# Designing a minibinder against a Rhizobiaceae toxin

A tyrosine stands on the helical surface of this toxin from a Rhizobiaceae bacterium, offering both a ring to lean against and a hydroxyl for hydrogen bonding. Hydrophobic side chains lie nearby, bordered by acidic ones.

Target sequence: MARYRLSRIADQKIESIYEYSILRFGEAQADSYFLGLHDLFELLASNPLMGQEEPELGDGIRRFLYEAHIVFYRPMSDGVLILDLKGVRQR

Starting binder sequence: QRDPDDMTNDEREAEMLRLLAEVRAKMSPAKVARAERTVAHAERLRASGLTDSQLGFFYKLRIKMLRRLLQ

Predicted starting complex, target first:
Amino acid sequence: MARYRLSRIADQKIESIYEYSILRFGEAQADSYFLGLHDLFELLASNPLMGQEEPELGDGIRRFLYEAHIVFYRPMSDGVLILDLKGVRQR
Amino acid sequence: QRDPDDMTNDEREAEMLRLLAEVRAKMSPAKVARAERTVAHAERLRASGLTDSQLGFFYKLRIKMLRRLLQ
Repeated sequence: MARYRLSRIADQKIESIYEYSILRFGEAQADSYFLGLHDLFELLASNPLMGQEEPELGDGIRRFLYEAHIVFYRPMSDGVLILDLKGVRQR
Repeated sequence: QRDPDDMTNDEREAEMLRLLAEVRAKMSPAKVARAERTVAHAERLRASGLTDSQLGFFYKLRIKMLRRLLQ
């Protein structure tokens, strides 16, 4: 069964963004956002090629826009590795 | 220290409660309050009708948040 894994960088960013979102927007809105993010990661794991190639960051790296963040990931034989999340305005 | 990815959701819940007890024993009142809210929030998520994998995502995140309070 296809699955997603988080890199250390992605894992740490998800934790930080979630805490920020709770403080800024409250628990209900933060939970809704991160529930959708989890569901996206599962969708990417089942459809590893659905994101757009990002050759400037390296071979095999793809990107997918989710709300206020861009998800960077790499297809793997059994799903995807989530590499990083960057805010839409982050360069 | 056991990887939350390798736990069931029941095991993750037990780990959250164990971490809360450790925060209560070792940390400032402010950190205790943060840990208590974190665990209470997880209990509300349990009641919200999530699938096992959705609930697992939030439980793993909460374990990591609690572990960070102890560092």

The 71-residue binder lays its third helix across that tyrosine, Tyr18, while its second helix and the connecting loop meet the target around Glu27, Asp31 and Leu35. All structures and outcomes here come from computational prediction, and real binding may differ. Each trial makes one or more swaps in the best design so far and is compared with it.

## The third helix and its approaches

Trial 1 combines Leu45Phe with Arg68His and is predicted to weaken binding. Phe45 still rests against the target's Asp31, but His68 offers only a hydrogen bond to target Glu15, where arginine formed salt bridges with Glu15 and Glu19. Binder Leu61 also loses target Ile14. The missing charge is a plausible cause, though neither swap is tested alone.

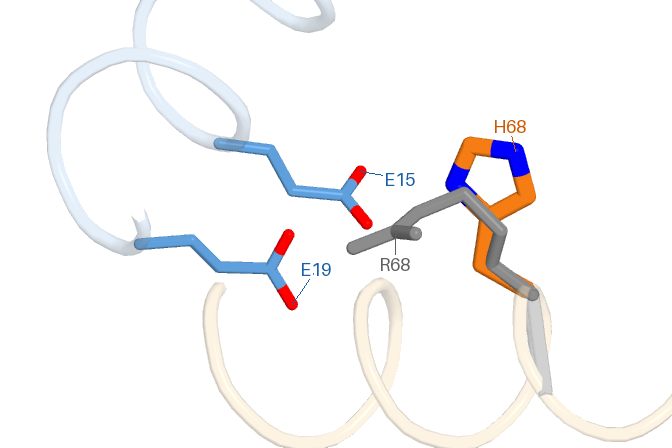
Arg68His beside Glu15 and Glu19, with the old side chain gray, the new one orange and target residues blue. These views use one predicted model apiece and draw its polar contacts as dashes; the text counts only contacts that most of the models share.

In trial 2, Gln54Asn is computed to be strongly unfavorable. Early in the third helix, glutamine lies against the target's Leu35 and His38 and hydrogen bonds to Asp39. With asparagine, the complex cannot be modelled reliably; an amide one carbon shorter may not reach those partners.

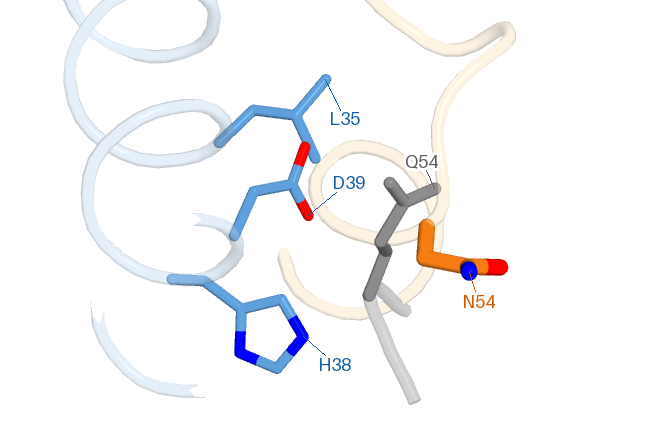
Gln54Asn laid onto the earlier design's pose, near target Leu35, His38 and Asp39.

Leu61Met, in trial 3, is predicted to be harmless, without offering a gain. From the middle of the same helix, methionine keeps leucine's contacts with target Ile14 and Tyr18 but drops Glu15. A flexible hydrophobic chain appears adequate here, and leucine stays.

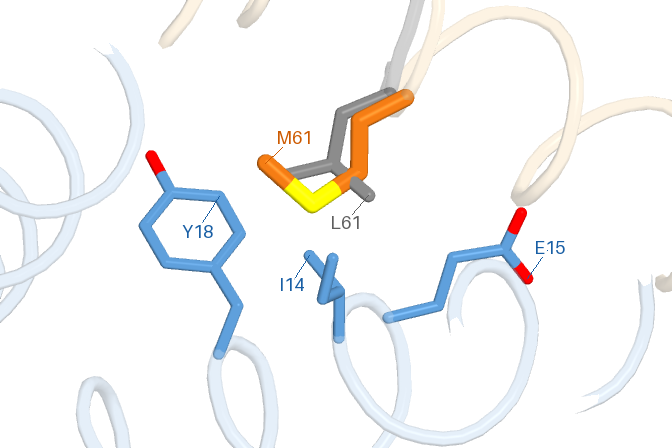
Leu61Met with target Ile14, Glu15 and Tyr18.

Trial 4 introduces Leu50Lys, making the design much less likely to bind, by the model. The loop leucine covers the target's Leu35, whereas the lysine variant finds no dependable placement. A charged tip is probably a poor match for this hydrophobic spot.

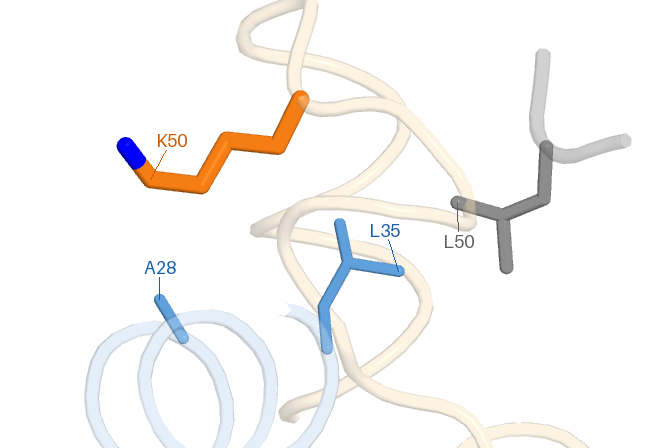
Leu50Lys superimposed on the earlier design's pose, near target Ala28 and Leu35.

Ser53Pro, in trial 5, is predicted to be very harmful. Serine, at the start of the third helix, hydrogen bonds to target His38 and Glu42. Proline has no hydroxyl and restricts the backbone, either of which might explain why the binder's position becomes uncertain.

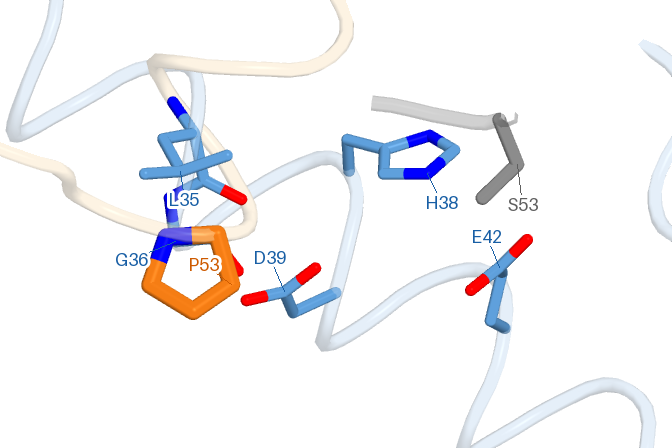
Ser53Pro laid onto the earlier design's pose, near target His38, Asp39 and Glu42.

## Around the target's Tyr18 and Asp31

Trial 6 pairs His41Asn with Phe58Trp and is far inferior by the score. In the second helix, Asn41 hydrogen bonds to target Glu27 and Asp31 but lacks histidine's packing against them. Trp58 hydrogen bonds to target Tyr18 and Asp31, yet gives up phenylalanine's packing against Tyr18, Phe34 and Leu35. Binder Arg44 also loses its salt bridge to Glu27, and binder Gln54 leaves Leu35. New hydrogen bonds seem a poor exchange for this much close fit.

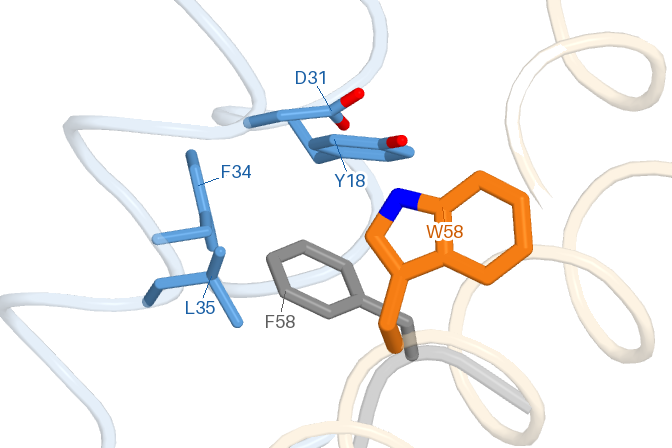
Phe58Trp among target Tyr18, Asp31, Phe34 and Leu35.

Trial 7, with Thr38Ile and Leu61Ile, is predicted to strengthen binding. Binder position 38, in the second helix, makes no lasting target contact either way. Ile61 meets the same target residues as leucine (Ile14, Glu15 and Tyr18), while binder Met65 slips off Tyr18. These contacts do not explain the gain or assign it to either swap. Both are carried forward.

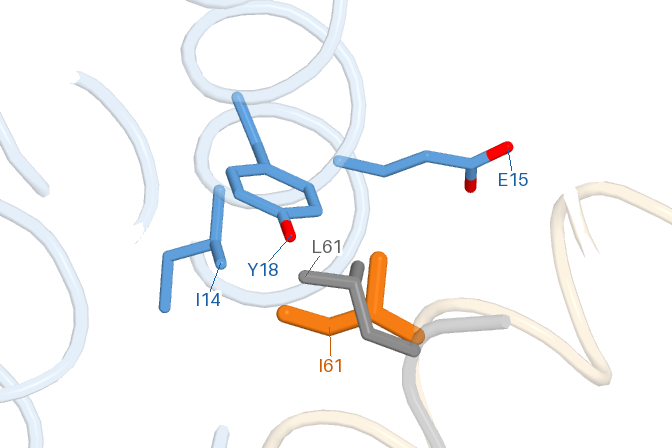
Leu61Ile against target Ile14, Glu15 and Tyr18.

Ala30Glu, in trial 8, is computed to be roughly neutral. Neither side chain engages the target steadily from this part of the second helix, and alanine is retained.

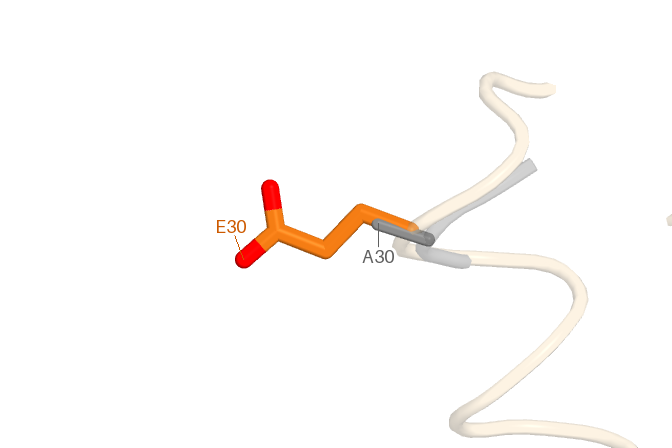
Ala30Glu, with no target residue close enough to be drawn.

In trial 9, Asp5Leu and His41Tyr together are predicted to weaken binding greatly. Leu5, in the binder's opening loop, makes a new contact with target Tyr4, and binder Asp3 and Asp6 form salt bridges with target Arg5. Tyr41 keeps histidine's hydrogen bond to target Asp31 but loses Ile22, while binder Leu45 leaves Asp31 and Ile61 leaves Glu15. The peripheral gains apparently cannot offset disruption at the main site.

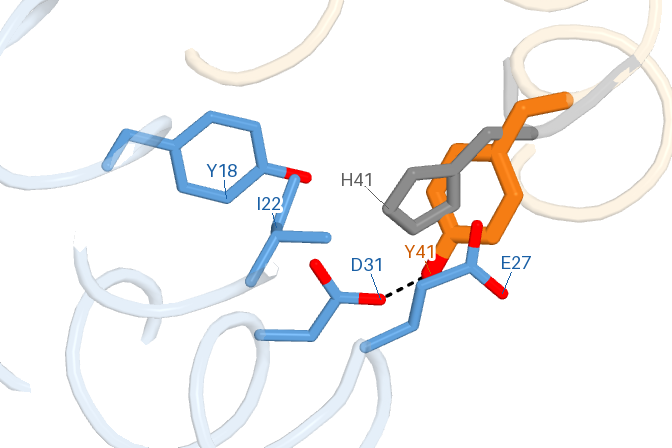
His41Tyr with target Tyr18, Ile22, Glu27 and Asp31.

Trial 10 combines His41Tyr with Arg68Glu and is inferior by the score. Tyr41 again loses target Ile22. Near the binder's end, Glu68 replaces a salt bridge to target Glu15 with a close approach of two negative charges. Repulsion probably contributes, but the tyrosine may share the blame.

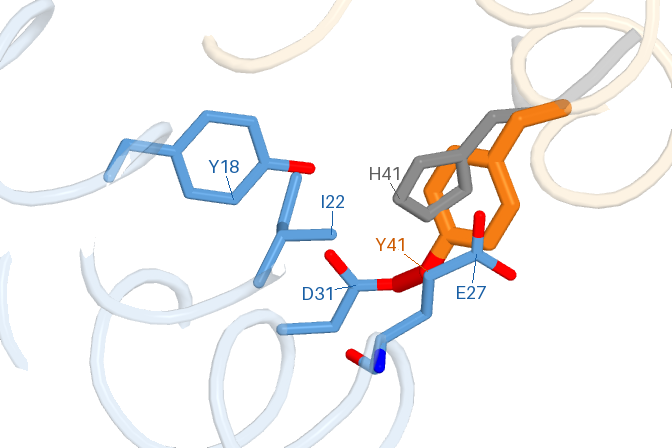
His41Tyr near target Ile22, Glu27 and Asp31.

## The acidic rim and the hydrophobic patch

Lys64Met, in trial 11, is computed to be favorable. Methionine surrenders lysine's salt bridge to target Asp11 but lies against both Asp11 and Glu15. Binder Lys60, a turn earlier in the third helix, takes over the bridge, and binder Met65 regains target Tyr18. This rearrangement may outweigh Ile61 leaving Glu15 and binder Asp5 approaching the like-charged Asp11. Met64 joins the best design so far.

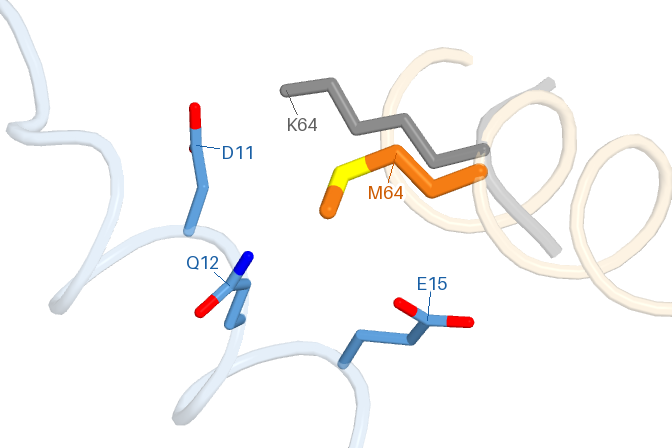
Lys64Met beside target Asp11, Gln12 and Glu15.

With Leu50Tyr, trial 12 is far less likely to bind, by the model. Tyrosine still touches target Leu35, but the distant binder residues Lys60 and Met64 both lose target Asp11. The bulky ring may shift the whole binder. Together with the lysine result, this suggests that the loop needs a modestly sized, nonpolar residue.

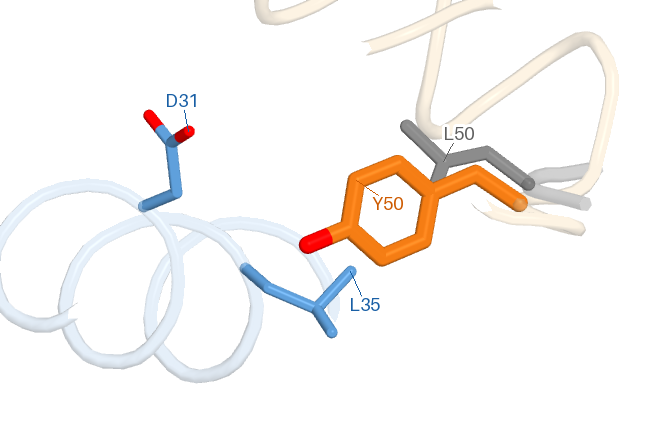
Leu50Tyr near target Asp31 and Leu35.

Trial 13 makes Phe57Val and Lys60Trp, a combination predicted to be severely harmful. Phenylalanine spans target Ile14, Phe34 and His38, whereas valine reaches only His38. Trp60 merely grazes target Asp11, with no charge to form a salt bridge. Binder Gln54 also loses target His38 and Asp39. Either swap could account for the decline.

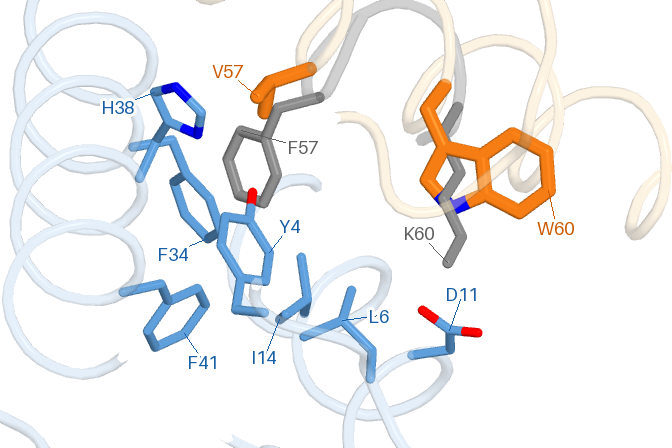
Phe57Val and Lys60Trp, with target Asp11, Ile14, Phe34 and His38.

Ile61Val, in trial 14, is predicted to weaken binding. Valine keeps target Tyr18 but no longer reaches Ile14. Leucine, methionine and isoleucine can all bridge the two, so length appears to matter here.

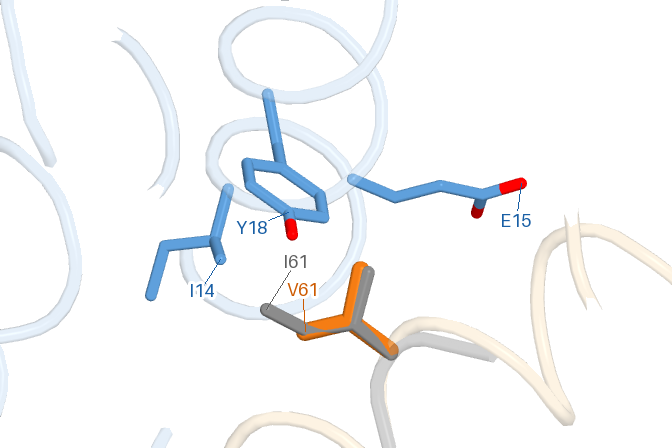
Ile61Val beside target Ile14, Glu15 and Tyr18.

In trial 15, Leu45Arg with Phe58Glu is computed to be unfavorable. Arg45 preserves leucine's contact with target Asp31 and adds a salt bridge. Glu58, however, brings a negative charge close to that same aspartate and abandons the ring's contacts with target Tyr18, Phe34 and Leu35. The glutamate is the likelier culprit, and arginine's own effect remains unknown.

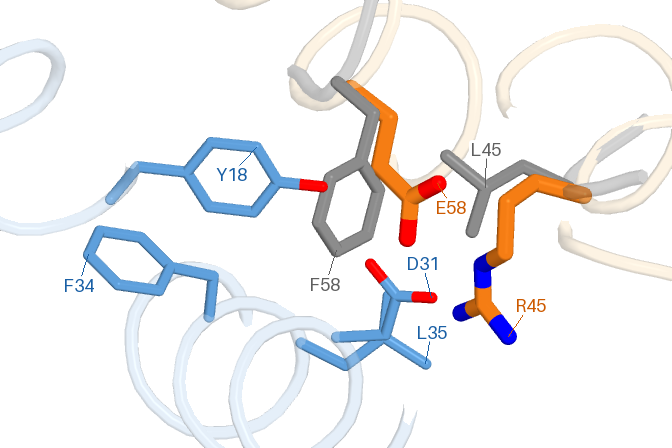
Phe58Glu and Leu45Arg, with target Tyr18, Asp31, Phe34 and Leu35.

## The third helix opposite Glu15, Tyr18 and Glu19

Trial 16, Arg68Lys, is about level by the score. Lysine preserves the salt bridges to target Glu15 and Glu19. Alongside the histidine and glutamate trials, this suggests that positive charge matters more than the group carrying it. Arginine stays.

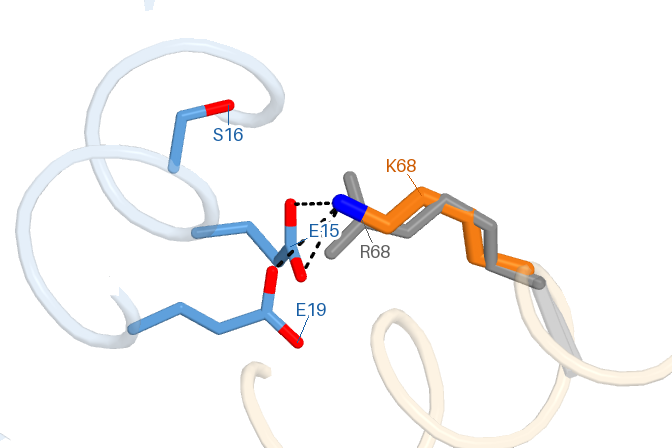
Arg68Lys near target Glu15, Ser16 and Glu19.

Arg62His, in trial 17, is predicted to be helpful. Like arginine, histidine lies against target Tyr18 and hydrogen bonds to it. Binder His41 now does both as well, and Ile61 regains target Glu15. Lys60 loses its bridge to target Asp11, but binder Asp5 also moves away from that like charge. The compact histidine may make room for His41 to reach the tyrosine, and it is kept.

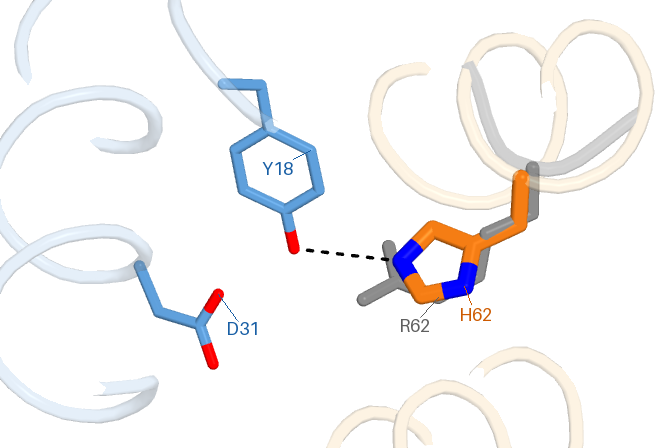
Arg62His with target Tyr18 and Asp31.

## What this target wants

The best design overall carries Thr38Ile, Leu61Ile, Arg62His and Lys64Met, and is far superior to the starting design by the score, with a confidently predicted interface.

Final binder sequence: QRDPDDMTNDEREAEMLRLLAEVRAKMSPAKVARAERIVAHAERLRASGLTDSQLGFFYKIHIMMLRRLLQ

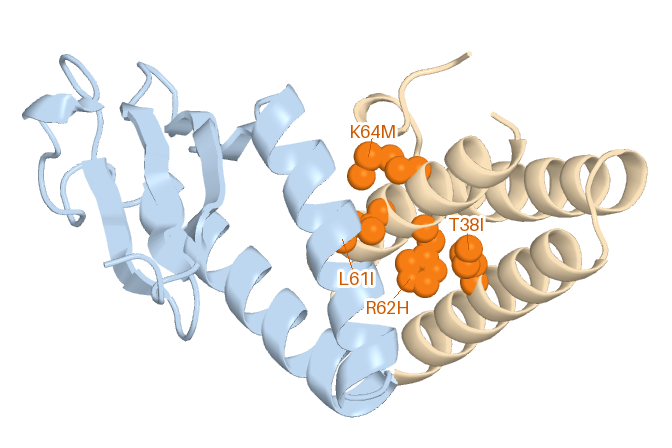
The final complex, with the target pale blue, the binder pale orange and side chains that differ from the start as orange spheres.

The predictions favor a close hydrophobic fit at the center. Binder Phe57 and Phe58 together cover target Ile14, Tyr18, Phe34 and Leu35, and binder position 61 needs a nonpolar chain long enough to join Ile14 to Tyr18. Histidines at binder positions 41 and 62 give Tyr18 both packing and hydrogen bonds. The evidence for residues 41, 57 and 58 comes only from combined swaps.

At one edge, the model prefers binder Leu50 over target Leu35, Ser53 beside target Glu42, and Gln54 reaching target Asp39. Along the acidic rim, binder Arg44 pairs with target Glu27, and arginine or lysine at binder position 68 suits target Glu15 and Glu19. Not every acid needs a salt bridge, since methionine is preferred to lysine at binder position 64.

The predictions argue against shortening binder residues 54, 57 or 61, placing lysine or tyrosine at 50 or proline at 53, and pointing acidic side chains toward the target's Glu15 or Asp31.